Student: The target is a DUF3783 domain-containing protein from Deferribacter: MSGKKVLACGLDGEQKDLLMDLCSQKGFDYIFAYRNQDDLLIKDILNGAGNFEKGDIHSEVLIMFAGAEQNEIIDFIESYKKVDLPKPLFCMVTEHNLNWSLKELLDHLVKEREEVKRYMQNRNNNK

The starting nanobody, numbered sequentially along its chain, is: EVQLVESGGGLVQAGGSLRLSCVASGIGVEYSWLAWYRQPPGNERDWVATIEYDSPYYADSVKGRFTVSRDNAKNTLYLQMNSLEPEDTATYYCWDYQEAIWGQGTLVTVSS

The two are predicted to dock like this:
């Protein structure tokens, strides 16, 4: 029950406060990760690895859901859009990405976003 | 501007099948994290199915009867609904997790 979490990257101090408030309202725990954890596996970060020392903040904003039901994820995302927070890369934990490093996860999500942009541009240009 | 437009709803007898479509514009359905939701008359929206990349997920009430898929060339998400029951009667919505948008919905009525 208390296992639903948000793993977040890329937020500054004021933005972290806003996310913590949202998490509290929705019953989510939270973990903030930093660049010095880039080589750690997602599963290890979710279990507390990395000593929680503050490091450099990622340039990409990540909001990753762990242990939440689909209805809970949508409710969180709809509320997130109403808060003064930057547009993030949203994802959820899967059997596969638990075994990725934080850097691998972020690189994967960025590549997917860029591929979607190129695909849509090519379709518009081929008109 | 991102839009999702559902179609394919209608009246069908119990035991029948329908395929719903959700046509996207402004985003590509390939690599997208998308879901189907439904709202029965007088009730709240309930999750039906989600597809993240190539991984489908289903609510228990529809497992084995519904299949989510996509056609990247048509930029369309599908919901194949088999063995329909009167309890499946609802307005069905498409949802994009990244953009946090809903479509306008398509009504499915399953008669006994």
């Amino acid at each position: 029950m208390s296992g639903k979490k948000v793993l977040a990257c890329g937020l500054d101090g004021e933005q972290k406060d806003l996310l913590m408030d949202l998490c509290s309202q929705k019953g989510f725990d939270y973990i903030f990760a930093y660049r010095n954890q880039d080589d750690l596996l997602i599963k290890d970060i979710l279990n507390g690895a990395g000593n929680f020392e503050k490091g450099d903040i990622h340039s990409e904003v990540l909001i990753m859901f762990a242990g939440a039901e689909q209805n809970e994820i949508i409710d969180f995302i709809e509320s997130y859009k109403k808060v003064d927070l930057p547009k993030p890369l949203f994802c959820m934990v899967t059997e596969h990405n638990l075994n990725w490093s934080l850097k691998e996860l972020l690189d994967h999500l960025v590549k997917e976003r860029e591929e979607v942009k190129r695909y849509m541009q090519n379709r518009n240009n081929n008109k | 501007e991102v839009q999702l437009v559902e179609s394919g709803g209608g009246l069908v007898q119990a035991g029948g099948s329908l395929r719903l479509s959700c046509v996207a514009s402004g985003i590509g359905v390939e690599y997208s994290w998308l879901a189907w939701y439904r709202q029965p008359p007088g009730n709240e929206r309930d999750w039906v199915a989600t597809i993240e990349y190539d991984s489908p997920y289903y609510a228990d009430s529809v497992k084995g009867r519904f299949t989510v898929s996509r056609d990247n060339a048509k930029n369309t998400l599908y919901l194949q609904m088999n063995s329909l029951e009167p309890e499946d009667t609802a307005t069905y919505y498409c949802w994009d997790y990244q953009e946090a948008i809903w479509g306008q919905g398509t009504l499915v009525t399953v008669s006994s």

Tutor: All structures and binding effects here are computed, not measured, so they may be mistaken.

Student: Is it correct that a binder with I27→L and Y57→A is predicted to outperform the starting design?

Tutor: No, it is predicted to underperform badly. I27 in CDR1 only grazes the target's M120, while Y57 in CDR2 rests against its M92. The variant has no reliable bound pose, so I cannot tell whether reshaping one side chain or removing the other's ring matters more. The start remains the working design.

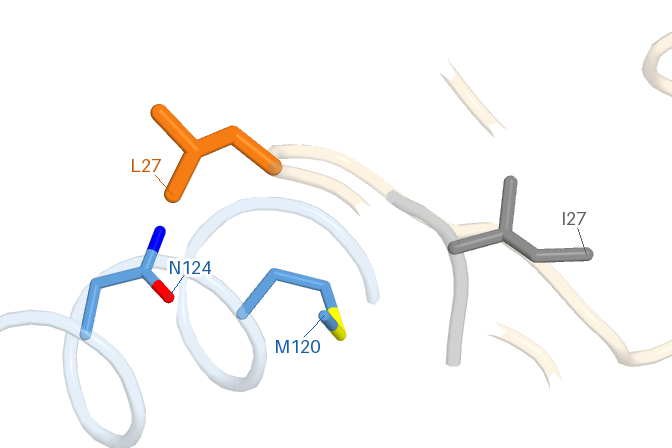
I27→L is laid onto the earlier pose near the target's M120 and N124, with the old side chain gray, the new one orange and target residues blue. These views use one predicted model apiece and draw its polar contacts as dashes; the text counts only contacts that most of the models share.

Student: Do G28→W and W33→G, both in CDR1, make a better binder?

Tutor: No, a far worse one in the predictions, with no dependable pose. G28 lies at the edge of the target's V116 and M120, and W33 covers its I73, F90, C91 and M92. Glycine would leave that largely hydrophobic patch bare, a plausible cause, though the new bulk at 28 could also contribute.

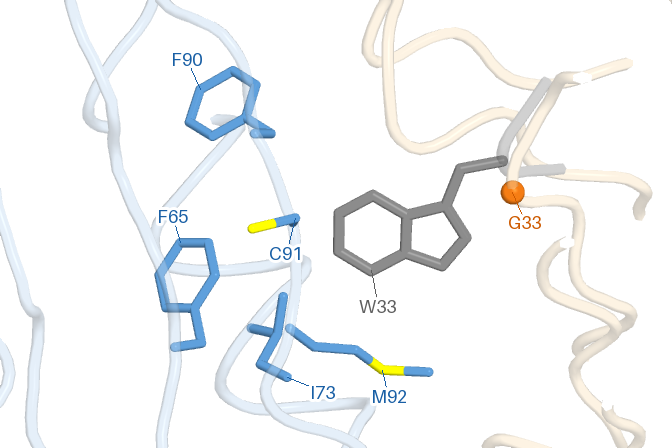
W33→G is shown with the target's F65, I73, F90, C91 and M92.

Student: Is A100→L expected to keep, gain or lose binding?

Tutor: It is likely to lose binding. In CDR3, A100 sits against the target's K81. Leucine adds a backbone hydrogen bond there and reaches the target's F90. But the binder's W33 loses the target's I73, W95 loses E78, and E99 loses its backbone bond to K81. Despite some gains elsewhere, the larger side chain may unsettle the existing fit, so alanine stays.

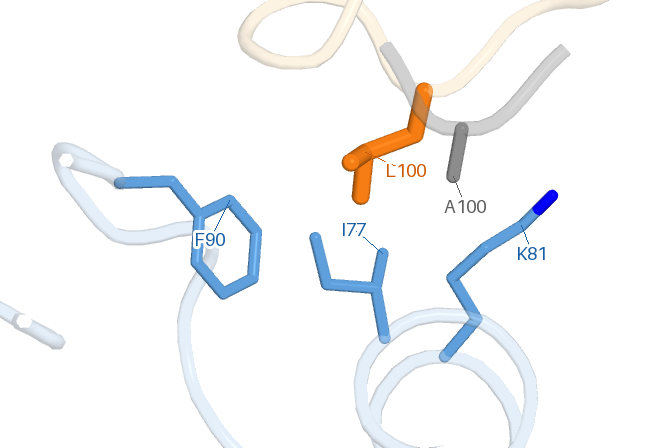
A100→L is shown with the target's I77, K81 and F90.

Student: Do Y31→P and Y53→D disrupt the modelled association?

Tutor: Yes, severely, and no convincing pose emerges. Y31 in CDR1 leans on the target's V116, and Y53 in CDR2 brushes its E112. Proline may distort the loop, and aspartate would bring negative charge toward a glutamate. Either could be responsible.

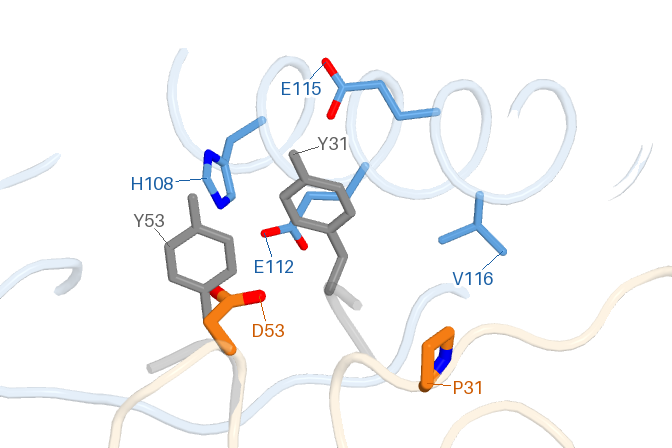
Y31→P and Y53→D are laid onto the earlier pose beside the target's H108, E112, E115 and V116.

Student: Determine whether predicted binding rises after G28→A and E99→Q.

Tutor: It falls. Alanine makes firmer contact than glycine, settling against the target's V116 and Y119. In CDR3, however, E99 gives up a salt bridge to the target's K87 and a backbone bond to K81, leaving glutamine with a hydrogen bond to K87. I suspect the lost charge pairing, although the edits are not separated.

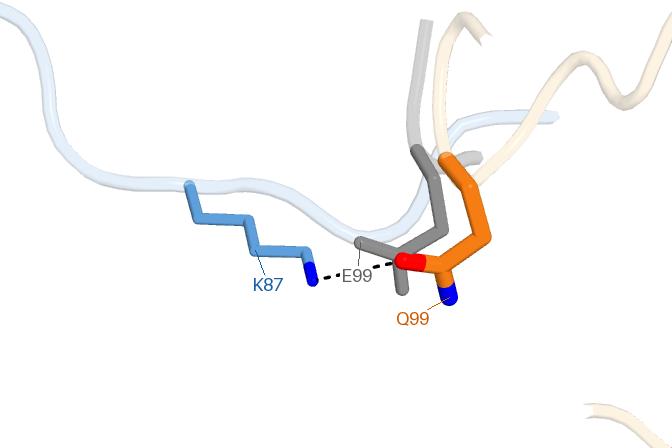
E99→Q is shown with the target's K87.

Student: Compare the Y31→K, T50→N variant with the working design. Which is predicted to bind more tightly?

Tutor: The working design. Lysine trades Y31's contact with the target's V116 for a salt bridge to E115, while position 50 in CDR2 only skims the target's Q70 either way. The binder's W33 also slips off the target's I73 and F90. An exposed charge pair may be poor compensation for that hydrophobic contact.

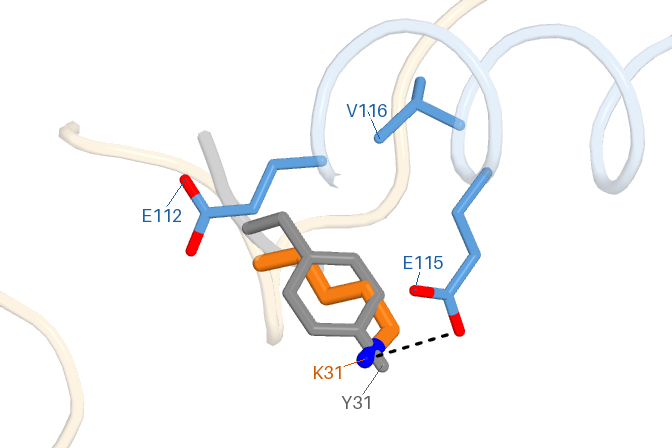
Y31→K is shown with the target's E112, E115 and V116.

Student: Is it correct that G28→L alone outperforms the working design in the predictions?

Tutor: Correct, it does. Where glycine hardly reaches the target, leucine nestles against V116, Y119 and M120 on a helix, probably burying hydrophobic surface that was left open. The binder's Y53 also gains hydrogen bonds to the target's H108 and E112, although E52 and E99 each lose a contact. L28 joins the working design.

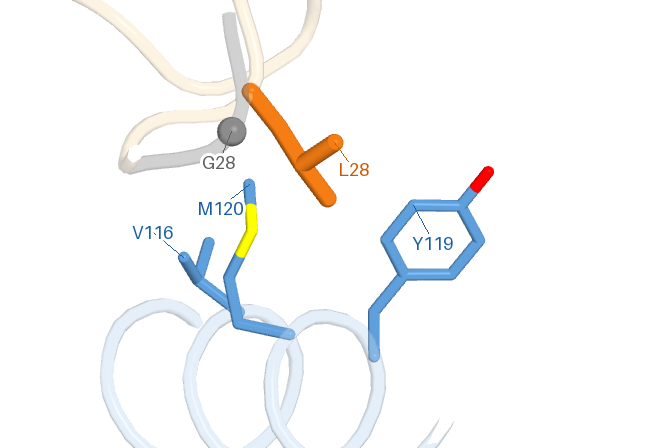
G28→L is shown with the target's V116, Y119 and M120.

Student: Does G26→L, nearby in CDR1, make a better binder?

Tutor: No, it is predicted to make a worse one. Leucine turns a faint touch on the target's M120 into real packing, so the contacts do not explain the loss. Perhaps the loop needs glycine's backbone freedom here.

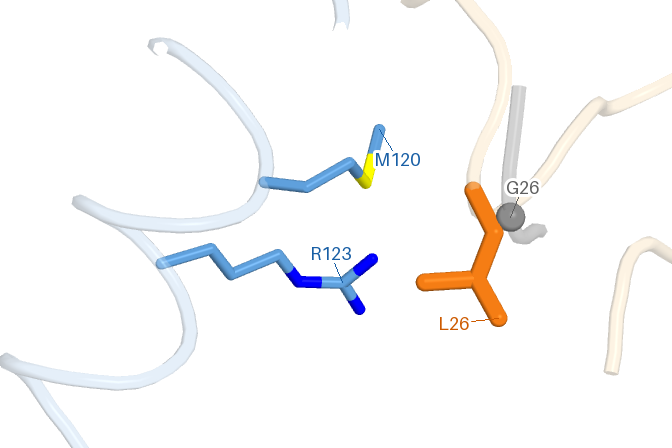
G26→L is shown with the target's M120 and R123.

Student: With I27→L and Q98→Y, should I expect binding to be kept, gained or lost?

Tutor: Expect a large loss, with no trustworthy pose. I27 has just its light touch on the target's M120. Q98 in CDR3 hydrogen-bonds to the backbone of the target's P88 and F90 and lies against F90. Tyrosine is unlikely to reproduce that amide geometry, but I27→L was also in an earlier variant without a clear pose, so both are suspect.

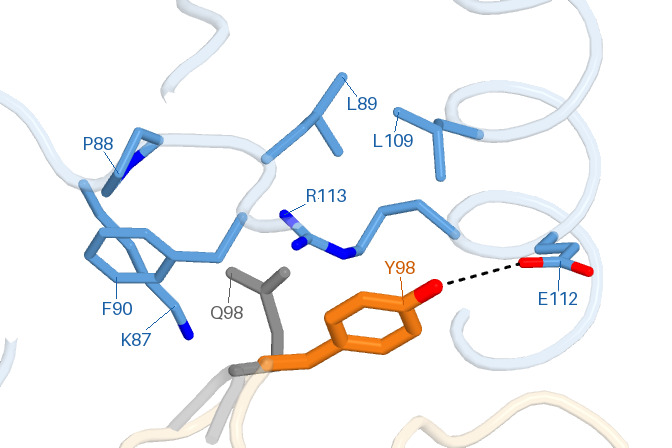
Q98→Y is shown with target residues including K87, P88, L89 and F90.

Student: Do L28→F and Y53→D disrupt association in the model?

Tutor: Yes, greatly. Phenylalanine meets the same target residues as leucine: V116, Y119 and M120. Position 53 loses its packing and hydrogen bonds with the target's H108 and E112, and now holds a negative charge close to E112. Repulsion is a reasonable inference, though the ring at 28 may also fit less well.

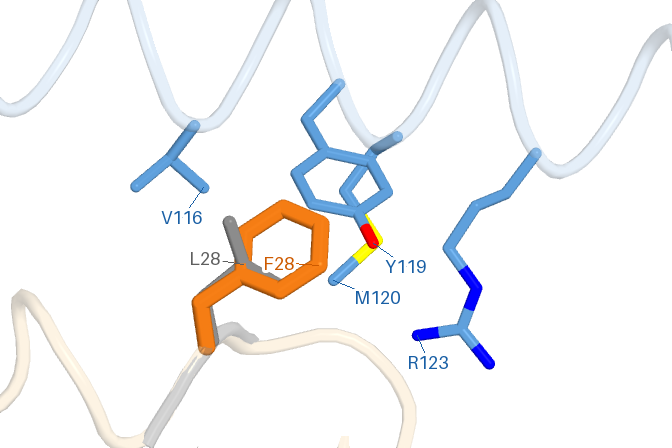
L28→F is shown with the target's V116, Y119, M120 and R123.

Student: Determine whether computed binding rises after P56→L and Y57→E in CDR2.

Tutor: It stays about flat. Position 56 makes no lasting target contact with either side chain. Y57 now only grazes the target's M92 and T94, and glutamate instead hydrogen-bonds to its Q70, while the binder's Y53 loses packing on the target's H108. These changes may offset each other, and neither edit is kept.

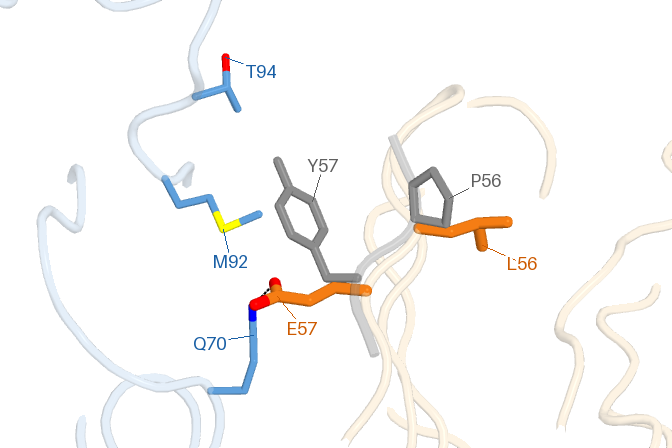
Y57→E and P56→L are shown with the target's Q70, M92 and T94.

Student: Which is expected to bind more tightly, the working design or a variant with G26→I and Q98→Y?

Tutor: The working design, by a wide margin. The variant has no well-defined pose. It replaces both the glycine at the fringe of the target's M120 and the glutamine bonded to the backbone of its P88 and F90. Both variants with Y98 so far fare very poorly, but each carries another questionable edit.

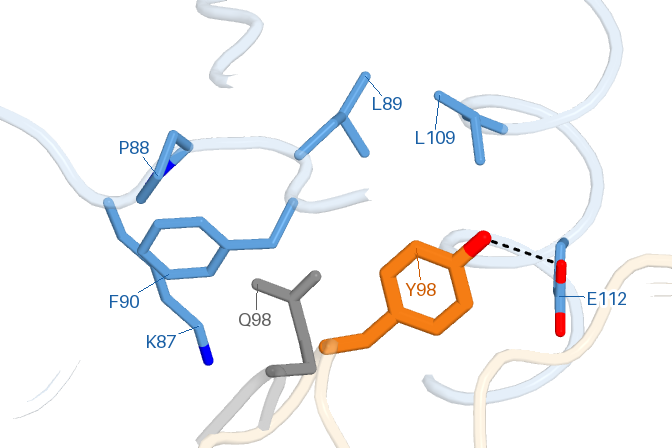
Q98→Y is shown with the target's K87, P88, L89, F90, L109 and E112.

Student: Is it correct that Y53→G with Y57→Q is predicted to outperform the working design?

Tutor: Correct, and both edits carry forward. Glycine gives up all of Y53's contacts with the target's H108 and E112, while glutamine swaps Y57's marginal contacts for a hydrogen bond to the target's Q70. Glutamate made such a bond without an overall gain, so the bond alone may not explain this. Y53 appears dispensable, suggesting that the trouble with D53, if any, lies more in its charge than in the missing ring.

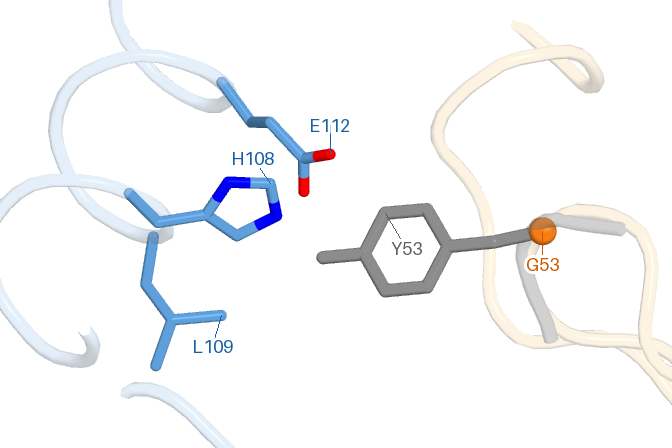
Y53→G is shown with the target's H108, L109 and E112.

Student: Does D54→E make this a better binder?

Tutor: No, the prediction is essentially no different. This CDR2 position has no persistent target contact before or after, and the edit only lengthens the side chain while keeping its charge. D54 stays.

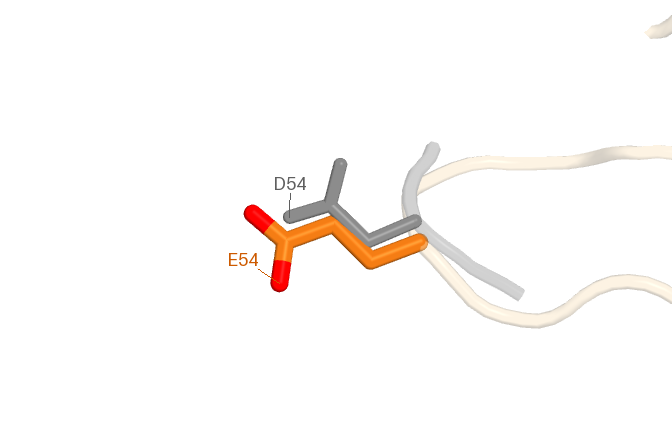
D54→E is shown with no target residue close enough to draw.

Student: Are L28→V and Y31→T expected to keep, gain or lose binding?

Tutor: They are likely to lose it. Valine still touches the target's V116 and Y119 but falls short of M120. Y31 lies against the target's E112 and V116, which threonine scarcely reaches. Both edits thin CDR1's coverage of this helix, and either or both may account for the loss.

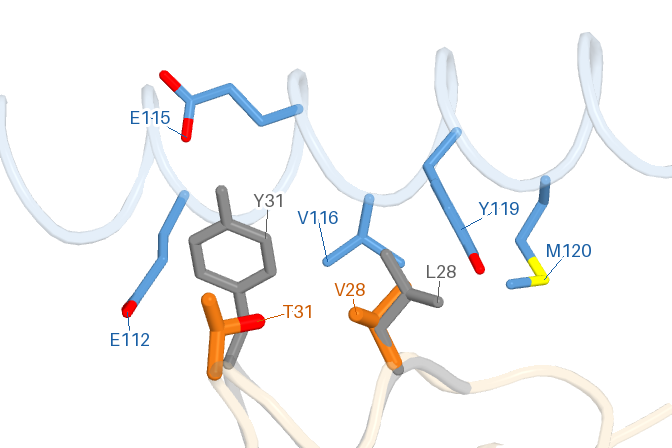
L28→V and Y31→T are shown with the target's E112, E115, V116, Y119 and M120.

Student: Do E52→D and Y97→F disrupt the predicted association?

Tutor: No, it is largely unaffected. Position 52 in CDR2 remains at the margin of the target's M92. In CDR3, phenylalanine keeps Y97's packing on the target's I73 and I77 but loses the hydrogen bond to Q70, which gains one from the binder's T50. The ring may matter more than the hydroxyl, or the new bond may compensate. The working design stands.

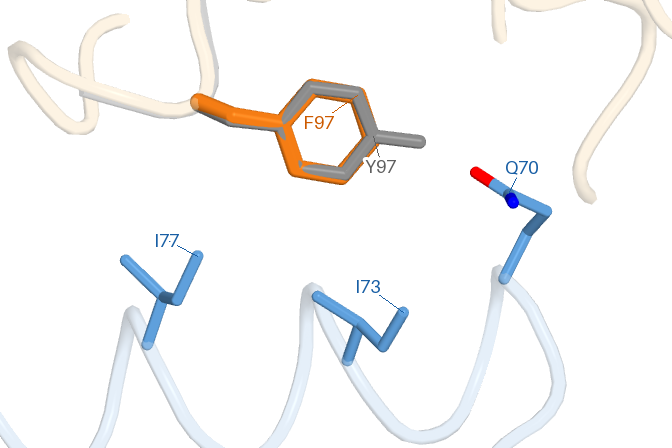
Y97→F is shown with the target's Q70, I73 and I77.

Student: Determine whether modelled binding rises after E30→K and E52→Q.

Tutor: It rises, and both are adopted. Position 30 in CDR1 has no steady contact either way. E52 only brushes the target's M92 and T94, whereas Q52 packs against M92 and hydrogen-bonds to its backbone. The binder's W33 also reaches the target's F65, though Y31 leaves V116 and framework bonds to N71 disappear. A neutral amide can donate a hydrogen bond and is easier to bury than a carboxylate, which may explain the gain, but the charge reversal at 30 could help too.

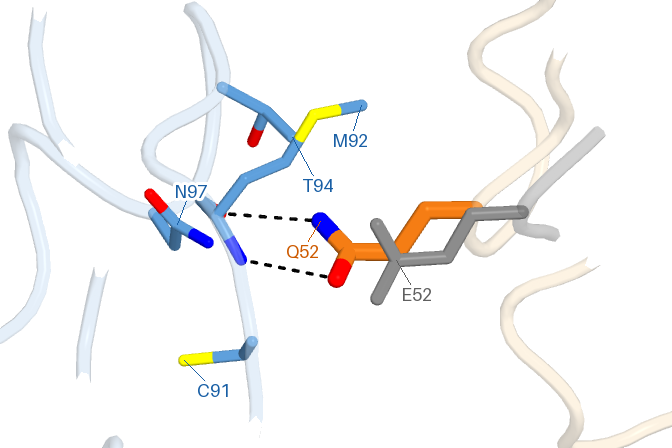
E52→Q is shown with the target's C91, M92, T94 and N97.

Student: Compare T50→Y with the working design. Which should bind more tightly?

Tutor: The working design is predicted to. T50 rests on the target's Q70, and tyrosine extends to M92 as well. The binder's Q52 then loses its hold on M92, and W33 loses the target's F65. Bonds to the target's N71 and K81 appear, but the ring seems to crowd out more useful neighbors.

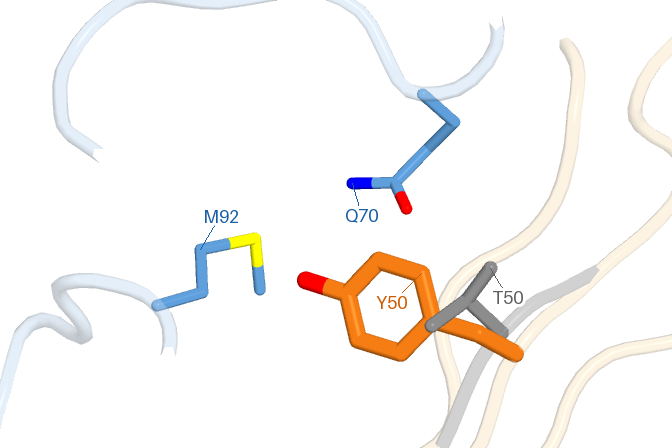
T50→Y is shown with the target's Q70 and M92.

Student: Which design comes out best overall?

Tutor: The one with G28→L, E30→K, E52→Q, Y53→G and Y57→Q. It has a confidently modelled interface and is predicted to bind far better than the start: EVQLVESGGGLVQAGGSLRLSCVASGILVKYSWLAWYRQPPGNERDWVATIQGDSPQYADSVKGRFTVSRDNAKNTLYLQMNSLEPEDTATYYCWDYQEAIWGQGTLVTVSS

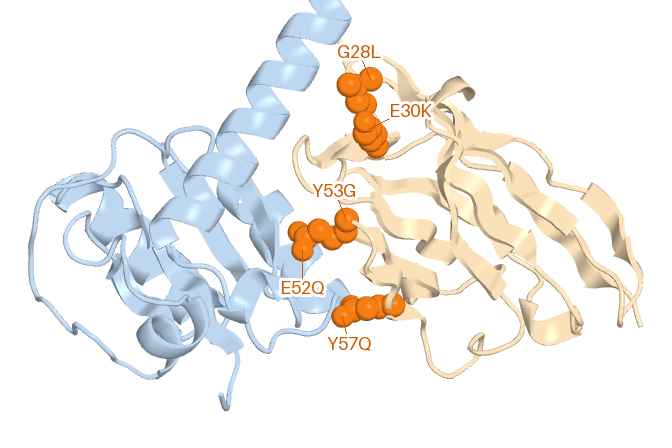
The final complex has the target in pale blue, the binder in pale orange and side chains that differ from the start as orange spheres.

Student: What does this target want from a binder?

Tutor: The predictions favor broad hydrophobic coverage with well-placed polar groups. The binder's W33 spans the target's F65, I73 and F90 to M92. An aromatic ring at 97, with W95 and the framework's Y37, W47 and W102, lines the target helix from Q70 to E78, though those last four are never varied. On the target's other contacted helix, leucine at 28 covers V116, Y119 and M120, and Y31 meets E112 and E115.

Among polar contacts, the predictions favor glutamines at 52 and 98 for the target's backbone, glutamine at 57 for its Q70, and an acid at 99 for its K87, all on evidence from paired edits. They disfavor leucine at 26 or 100 and tyrosine at 50, even though each adds contact. More tentatively, they argue against stripping W33, shrinking L28 or Y31, putting tyrosine at 98, or placing an acid at 53 beside the target's E112.